The starting design is an 80-residue minibinder that lays its first strand alongside a strand of its target, the HTH-type transcriptional regulator LrpB from Paenibacillaceae, and rests its second helix against a target helix. All structures and binding outcomes here are computed, not measured.

Target sequence: MFSIDETDHKILQCLLEDATRSNKEIGLKVHLTGQAVGARIRKLEDWGIIEGRTLKWNPEKLGLTVHAMVTVFLKSQNAHGDLQMFASRDSRILEAHRVSGEGCYWLRVQVGSNEDLNAFLDDLLKYGNYKVSLSIGKIK

Starting binder: SLSRKGRQLERAKEELQAAAPGMTEDEALNAVTEFQKMAKEELKLTAKDGLIVSVVIYDGKVSVEFDVPQSVYDKLDAMD

This is the structural model for those sequences.
């Protein structure tokens, strides 16, 4: 049907390294005009390869110093829908995955204190048991 | 045949595991936080070393679990 060529991959890589690069800047690296780069980026967006752009930030500098990974063991099969709704809406949860292996769900949580984490875990107890691992450092 | 720092780690593990069933969830989280602080400041362990300590709430009971790669003990031995 349509295909992604080597130049499309290079453009994507340039943006993955630094999304603030201009189309002209990328064009110099891949030997295209800025206009041609822009057209290829639009194609990548239209096809859903580029879903959007965001920024990295440091939650700890805003006081969110507790970063936890939480495994949830559901109490019953009936709790799946309720937990998924809770996780989709709760701003303390940065990521939520239904997982194979240990537990039923894996949640990444960021809050301002152990007291805030306790409050979150108390809310979580209505869905099941849990295992909490506190992050001691970000590697990547 | 643990090094001095390795024995310190094992003693801290054993004390926390023994105390955890008598703790509330809040007490256990604070104790794990203090354990991680000791590991960083006194044993010079970082996230790359892979030491994991977790608070587990299961069937209303509090416990802690550890995952300590052999490389942690090897690092502690080399520091002596």
């Amino acid at each position: 049907m349509f295909s992604i060529d080597e130049t499309d991959h290079k453009i994507l890589q340039c943006l993955l390294e630094d999304a603030t690069r201009s189309n002209k800047e990328i064009g110099l690296k891949v030997h295209l005009t800025g206009q041609a780069v822009g057209a290829r980026i639009r194609k990548l967006e239209d096809w859903g390869i580029i879903e959007g752009r965001t920024l990295k930030w440091n939650p700890e500098k805003l006081g969110l110093t507790v970063h936890a990974m939480v495994t949830v063991f559901l109490k019953s099969q009936n709790a799946h829908g309720d937990l998924q709704m809770f996780a989709s809406r709760d701003s303390r949860i940065l990521e939520a995955h239904r997982v194979s292996g240990e537990g039923c769900y894996w949640l990444r949580v960021q809050v301002g204190s152990n007291e805030d984490l306790n409050a979150f875990l108390d809310d979580l107890l209505k869905y099941g048991n849990y295992k909490v691992s506190l992050s001691i450092g970000k590697i990547k | 045949s643990l090094s001095r720092k390795g024995r310190q780690l094992e003693r801290a593990k054993e004390e926390l595991q023994a105390a955890a069933p008598g703790m509330t969830e809040d007490e256990a989280l604070n104790a794990v936080t203090e354990f991680q602080k000791m590991a960083k400041e006194e044993l010079k362990l970082t996230a790359k070393d892979g030491l994991i300590v977790s608070v587990v709430i299961y069937d209303g009971k509090v416990s802690v679990e550890f995952d300590v790669p052999q490389s942690v003990y090897d690092k502690l031995d080399a520091m002596d």

The strands pair through backbone hydrogen bonds from the binder's Val55 and Ile57 to the target's Val132 and Tyr130. On the binder's helix, Leu29 sits against target Leu117 and Asn118, while Asn30 and Thr33 hydrogen-bond to target Asn114. Each candidate makes one substitution in the baseline, the best design so far, and replaces it only by coming out ahead in the prediction.

What does A47Q do in a binder loop, where alanine nestles against the target's Ile136, Gly137 and Ile139? Predicted affinity decreases. The model gives no reliable placement from which to read new contacts, but glutamine may be too long for this close approach.

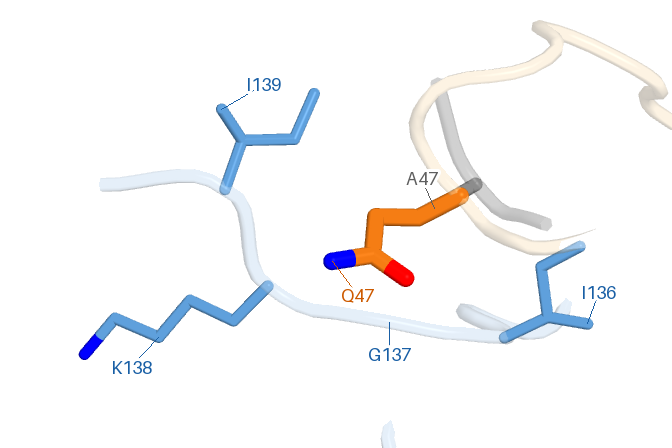
A47Q beside target residues Ile136 to Ile139, with the old side chain gray, the new one orange and the target blue. In every panel, a dashed line is a polar contact in that particular model; the text counts only contacts that most of the models share.

How does V53L fare, given that this strand valine only grazes target Val132, Ser133 and Leu134? Predicted binding is about the same. Leucine is equally peripheral, and the loss of binder Gln36's hydrogen bond to the Leu134 backbone carries no evident cost.

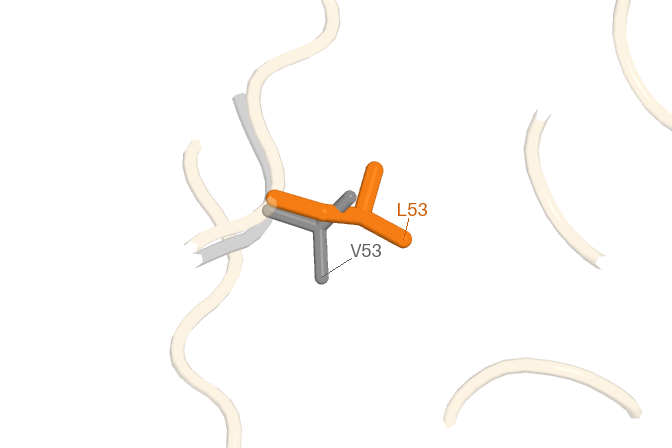
V53L, with no target residue near enough to draw.

Binder Ser54 leans on target Lys131 and hydrogen-bonds to Ser133, so what follows from S54Q? The candidate comes out level in the prediction. Glutamine lies against Val132 and Ser133 and keeps the hydrogen bond, which may make it an adequate stand-in.

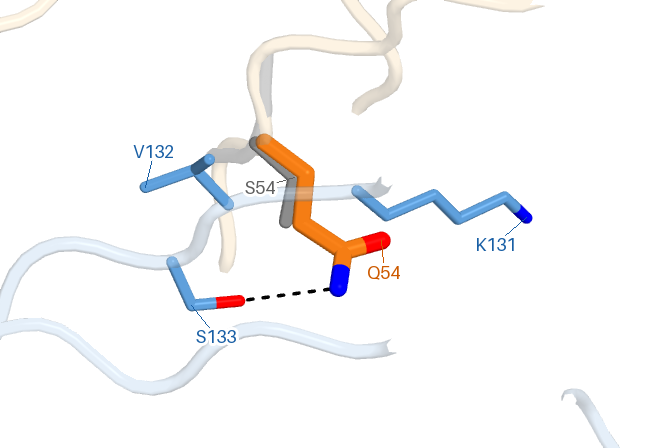
S54Q with target Lys131, Val132 and Ser133.

Does I57L matter, where isoleucine meets target Tyr130 through both packing and backbone pairing? Predicted affinity hardly moves. Leucine preserves both interactions and also reaches target Leu125, without apparent benefit.

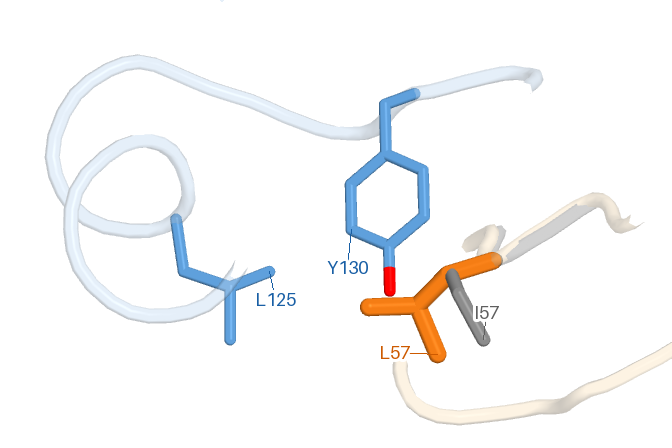
I57L with target Leu125 and Tyr130.

What about E25Y, replacing a helix glutamate that touches target Leu121, hydrogen-bonds to Tyr130 and lies near the like-charged Asp122? This is a poorer predicted binder. Its placement is uncertain, but the bulky ring may cost more than removing the charge gains.

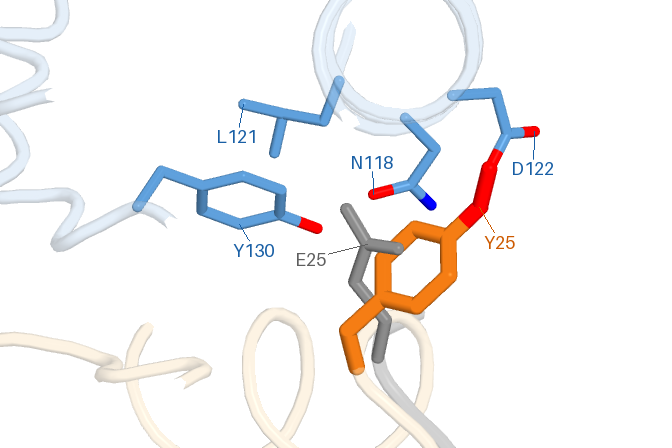
E25Y with target Asn118, Leu121, Asp122 and Tyr130.

How does the model treat T33Y, at a helix threonine that hydrogen-bonds to target Asn114? It finds the candidate less likely to bind. No dependable arrangement emerges; tyrosine is plausibly too large to reproduce threonine's short polar contact.

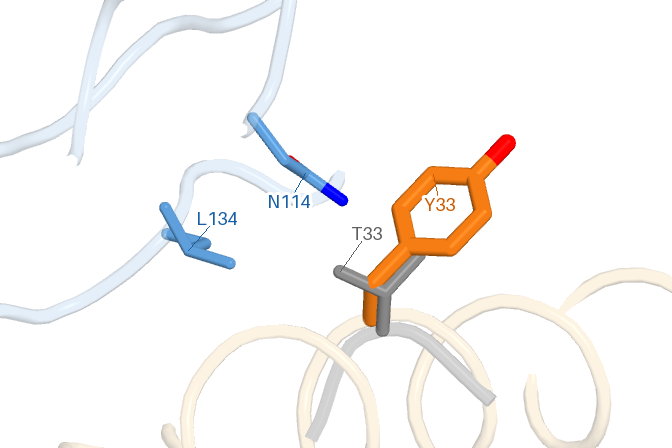
T33Y with target Asn114 and Leu134.

What happens with S54L, at the serine that contacts target Lys131 and Ser133? It comes out behind in the prediction, leaving the starting design as the baseline. The new contacts cannot be trusted, but unlike serine and glutamine, leucine has no side-chain group to hydrogen-bond with Ser133, a likely drawback.

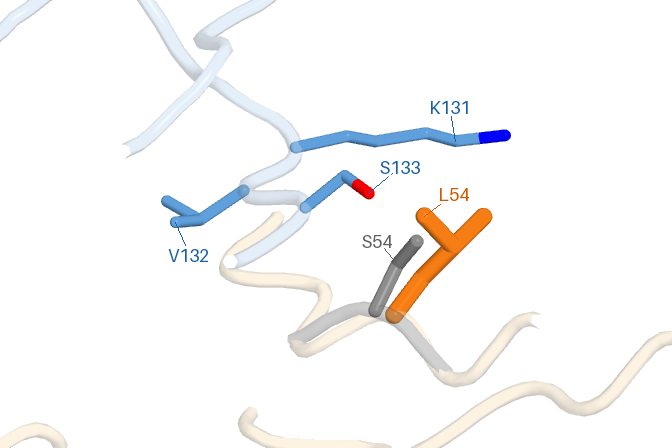
S54L with target Lys131, Val132 and Ser133.

Where does D26L lead, when this helix aspartate only brushes target Asn118? Predicted affinity increases, and D26L enters the baseline. Leucine settles against target Asn114, Glu115 and Asn118, while binder Leu29 gains packing and a backbone hydrogen bond with Asn114. Fuller coverage of the target helix probably helps, as may removing a negative charge near Glu115.

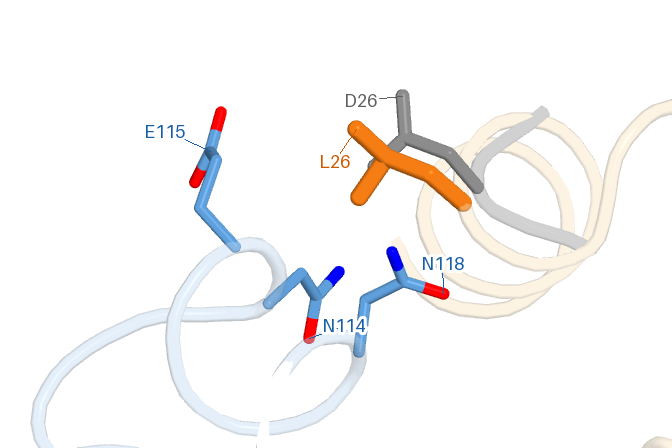
D26L with target Asn114, Glu115 and Asn118.

What comes of I57N, which puts an amide in place of the isoleucine lying against target Tyr130? The result is a better predicted binder and the new baseline. Asparagine keeps the pairing and packing. Elsewhere, binder Glu25 now rests on Tyr130, Leu29 reaches target Leu121, and Asp59 adds a hydrogen bond to target Asn129, so the benefit may come through the neighbours.

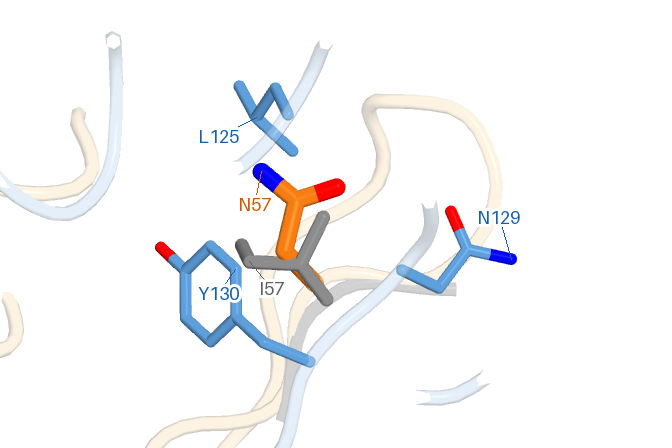
I57N with target Leu125, Asn129 and Tyr130.

How does E25I compare, with the glutamate now resting on and hydrogen-bonding to target Tyr130, still near Asp122? It comes out ahead in the prediction and is carried forward. Isoleucine stays against Tyr130, which gains a hydrogen bond from binder Asn57, though Leu29 loses touch with target Leu121. The likely advantage is relief of charge repulsion without tyrosine's bulk, although E25Y was tested on a different baseline.

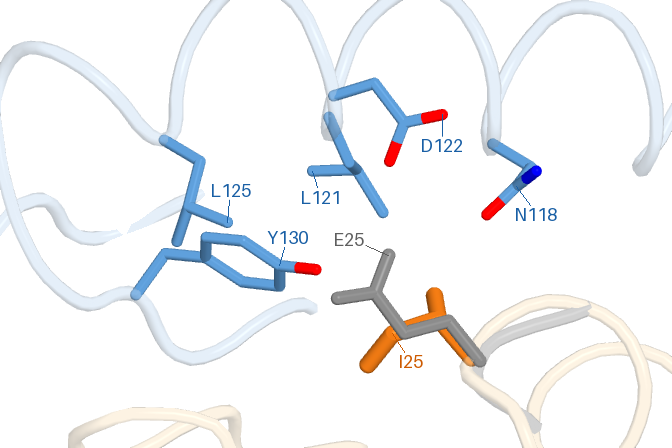
E25I with target Leu121, Asp122 and Tyr130 among the residues drawn.

What does N57I do now that asparagine adds a side-chain hydrogen bond to its pairing and packing with target Tyr130? Predicted affinity decreases, so Asn57 stays. Isoleucine pairs and packs but cannot make that extra bond; binder Ile25 also loses Tyr130, and Asp59 loses a hydrogen bond to target Asn129. Isoleucine here seems to suit its neighbours less well.

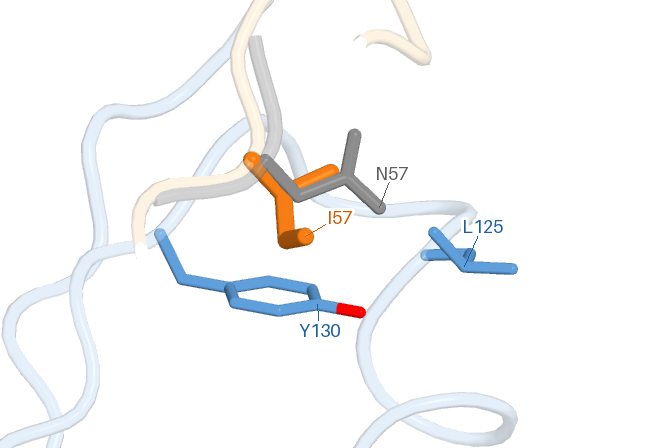
N57I with target Leu125 and Tyr130.

Does D59N change anything at the loop aspartate that hydrogen-bonds to target Asn129 through backbone and side chain? The prediction is essentially unchanged. Asparagine makes the same bonds, suggesting that the charge is dispensable.

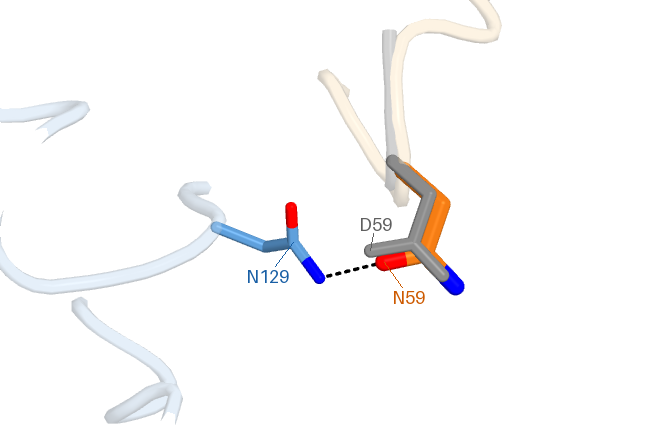
D59N with target Asn129.

How does N57K fare in place of the asparagine bonded to target Tyr130? By the model, it is about as likely to bind. Lysine keeps the pairing and packing and reaches target Leu125, while binder Tyr58 meets target Phe73. These contacts may offset the side-chain hydrogen bonds lost at binder positions 57 and 59.

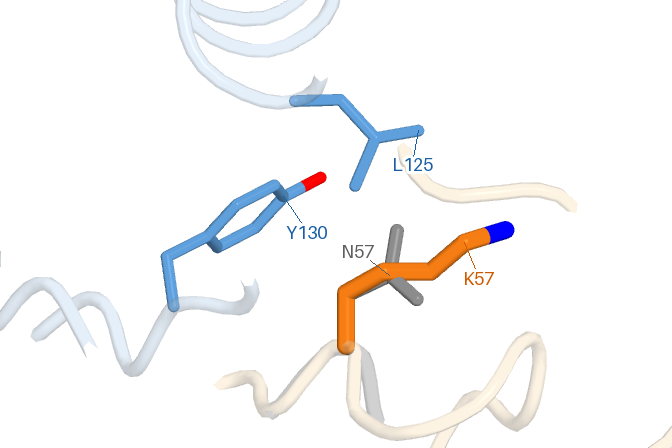
N57K with target Leu125 and Tyr130.

What is the effect of L29F, at the helix leucine seated against target Asn114, Leu117 and Asn118? Predicted affinity decreases sharply. Phenylalanine gives up Asn118 and reaches target Leu121, Val132 and Leu134, while binder Gln36 loses its hydrogen bond to Leu134. The contacts alone do not explain so large a drop, though the ring may crowd the space between the target's helix and strand.

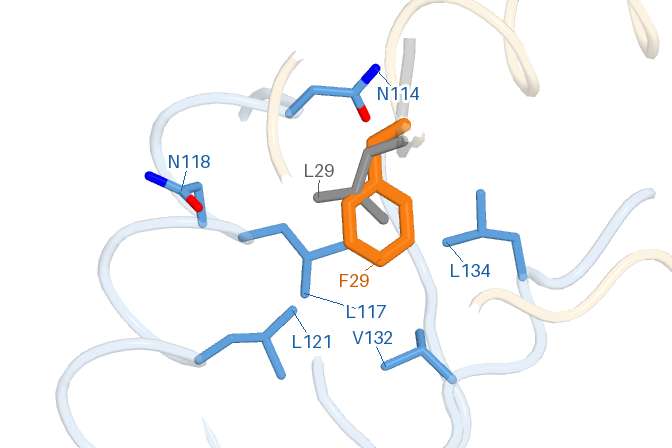
L29F with target Asn114, Leu117, Asn118, Leu121, Val132 and Leu134.

And D59P, at the aspartate whose backbone and side chain both engage target Asn129? This candidate is a poorer predicted binder. Proline makes neither hydrogen bond and scarcely reaches Asn129, probably because it lacks both a backbone NH and a polar side chain, and constrains the loop.

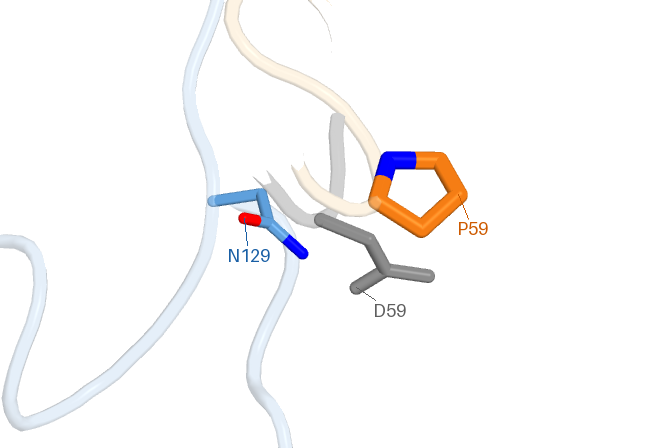
D59P with target Asn129.

What does E42N bring, at a helix glutamate with no lasting target contact? Predicted affinity holds steady. Asparagine also stays clear of the target, and a new contact between binder Lys48 and target Ile139 makes no evident difference.

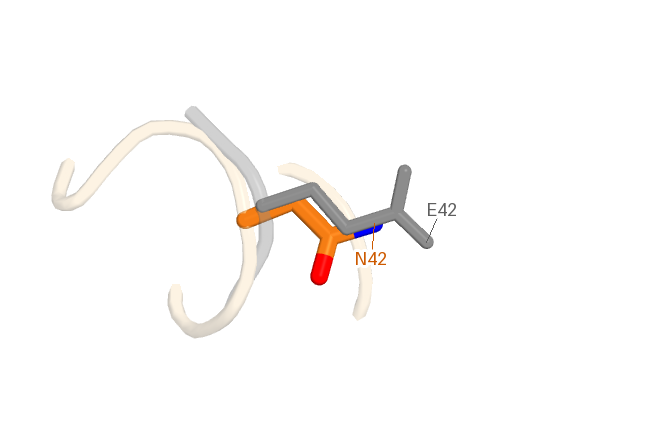
E42N, with no target residue close enough to show.

Binder Tyr58 lies against target Asn129, so how does Y58H turn out? It draws level with the baseline in the prediction. Histidine only skims Asn129, which suggests that this packing contributes little.

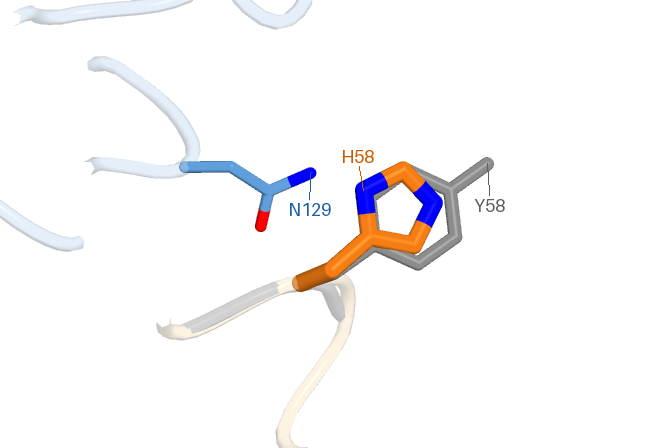
Y58H with target Asn129.

What follows from N57M, exchanging the amide that hydrogen-bonds to target Tyr130 for a flexible nonpolar chain? Predicted binding is much the same, and the baseline stands. Methionine retains the pairing and packing, while the side-chain bond and binder Gln36's bond to target Leu134 disappear. Asparagine's extra bond therefore seems not to be essential.

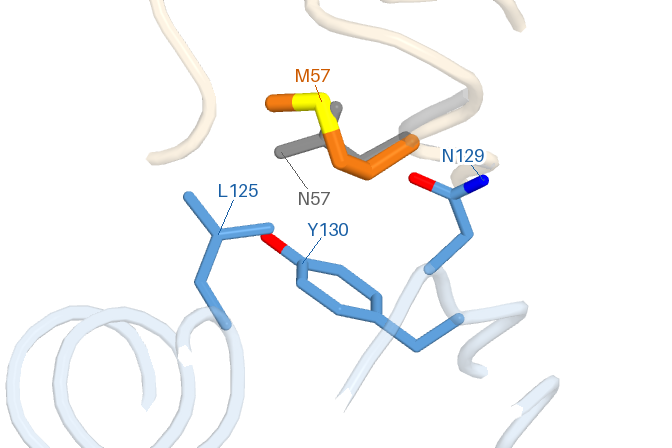
N57M with target Leu125, Asn129 and Tyr130.

The best design overall is E25I/D26L/I57N, a far better predicted binder than the start, with a confidently modelled interface.

Its sequence: SLSRKGRQLERAKEELQAAAPGMTILEALNAVTEFQKMAKEELKLTAKDGLIVSVVNYDGKVSVEFDVPQSVYDKLDAMD

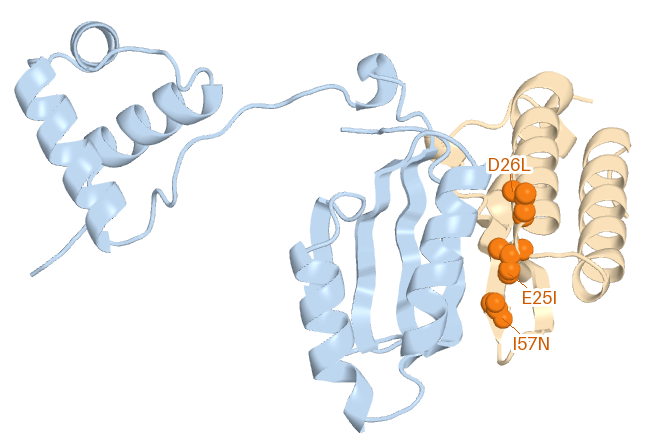
The final complex, with the target pale blue, the binder pale orange and the side chains of E25I/D26L/I57N as orange spheres.

Against LrpB, the predictions favor a binder that pairs its backbone at positions 55 and 57 with target Val132 and Tyr130 while covering the adjacent target helix. On the binder's helix they prefer aliphatic side chains to acidic ones at positions 25 and 26, near target Asp122 and Glu115. Leucine suits position 29, and Asn30 and Thr33 supply compact polar partners for target Asn114.

Along the binder's strand and the following loop, the predictions favor a hydrogen-bonding residue at 54, serine or glutamine, for target Ser133, and aspartate or asparagine at 59 for target Asn129. At 57, asparagine, lysine and methionine do comparably well; isoleucine does worse, and leucine only matches isoleucine in the starting design. Binder positions 42, 53 and 58 tolerate the substitutions tried. The choices to avoid, by the model, are large aromatic rings at 25, 33 and especially 29, a long side chain in place of Ala47, leucine at 54 and proline at 59.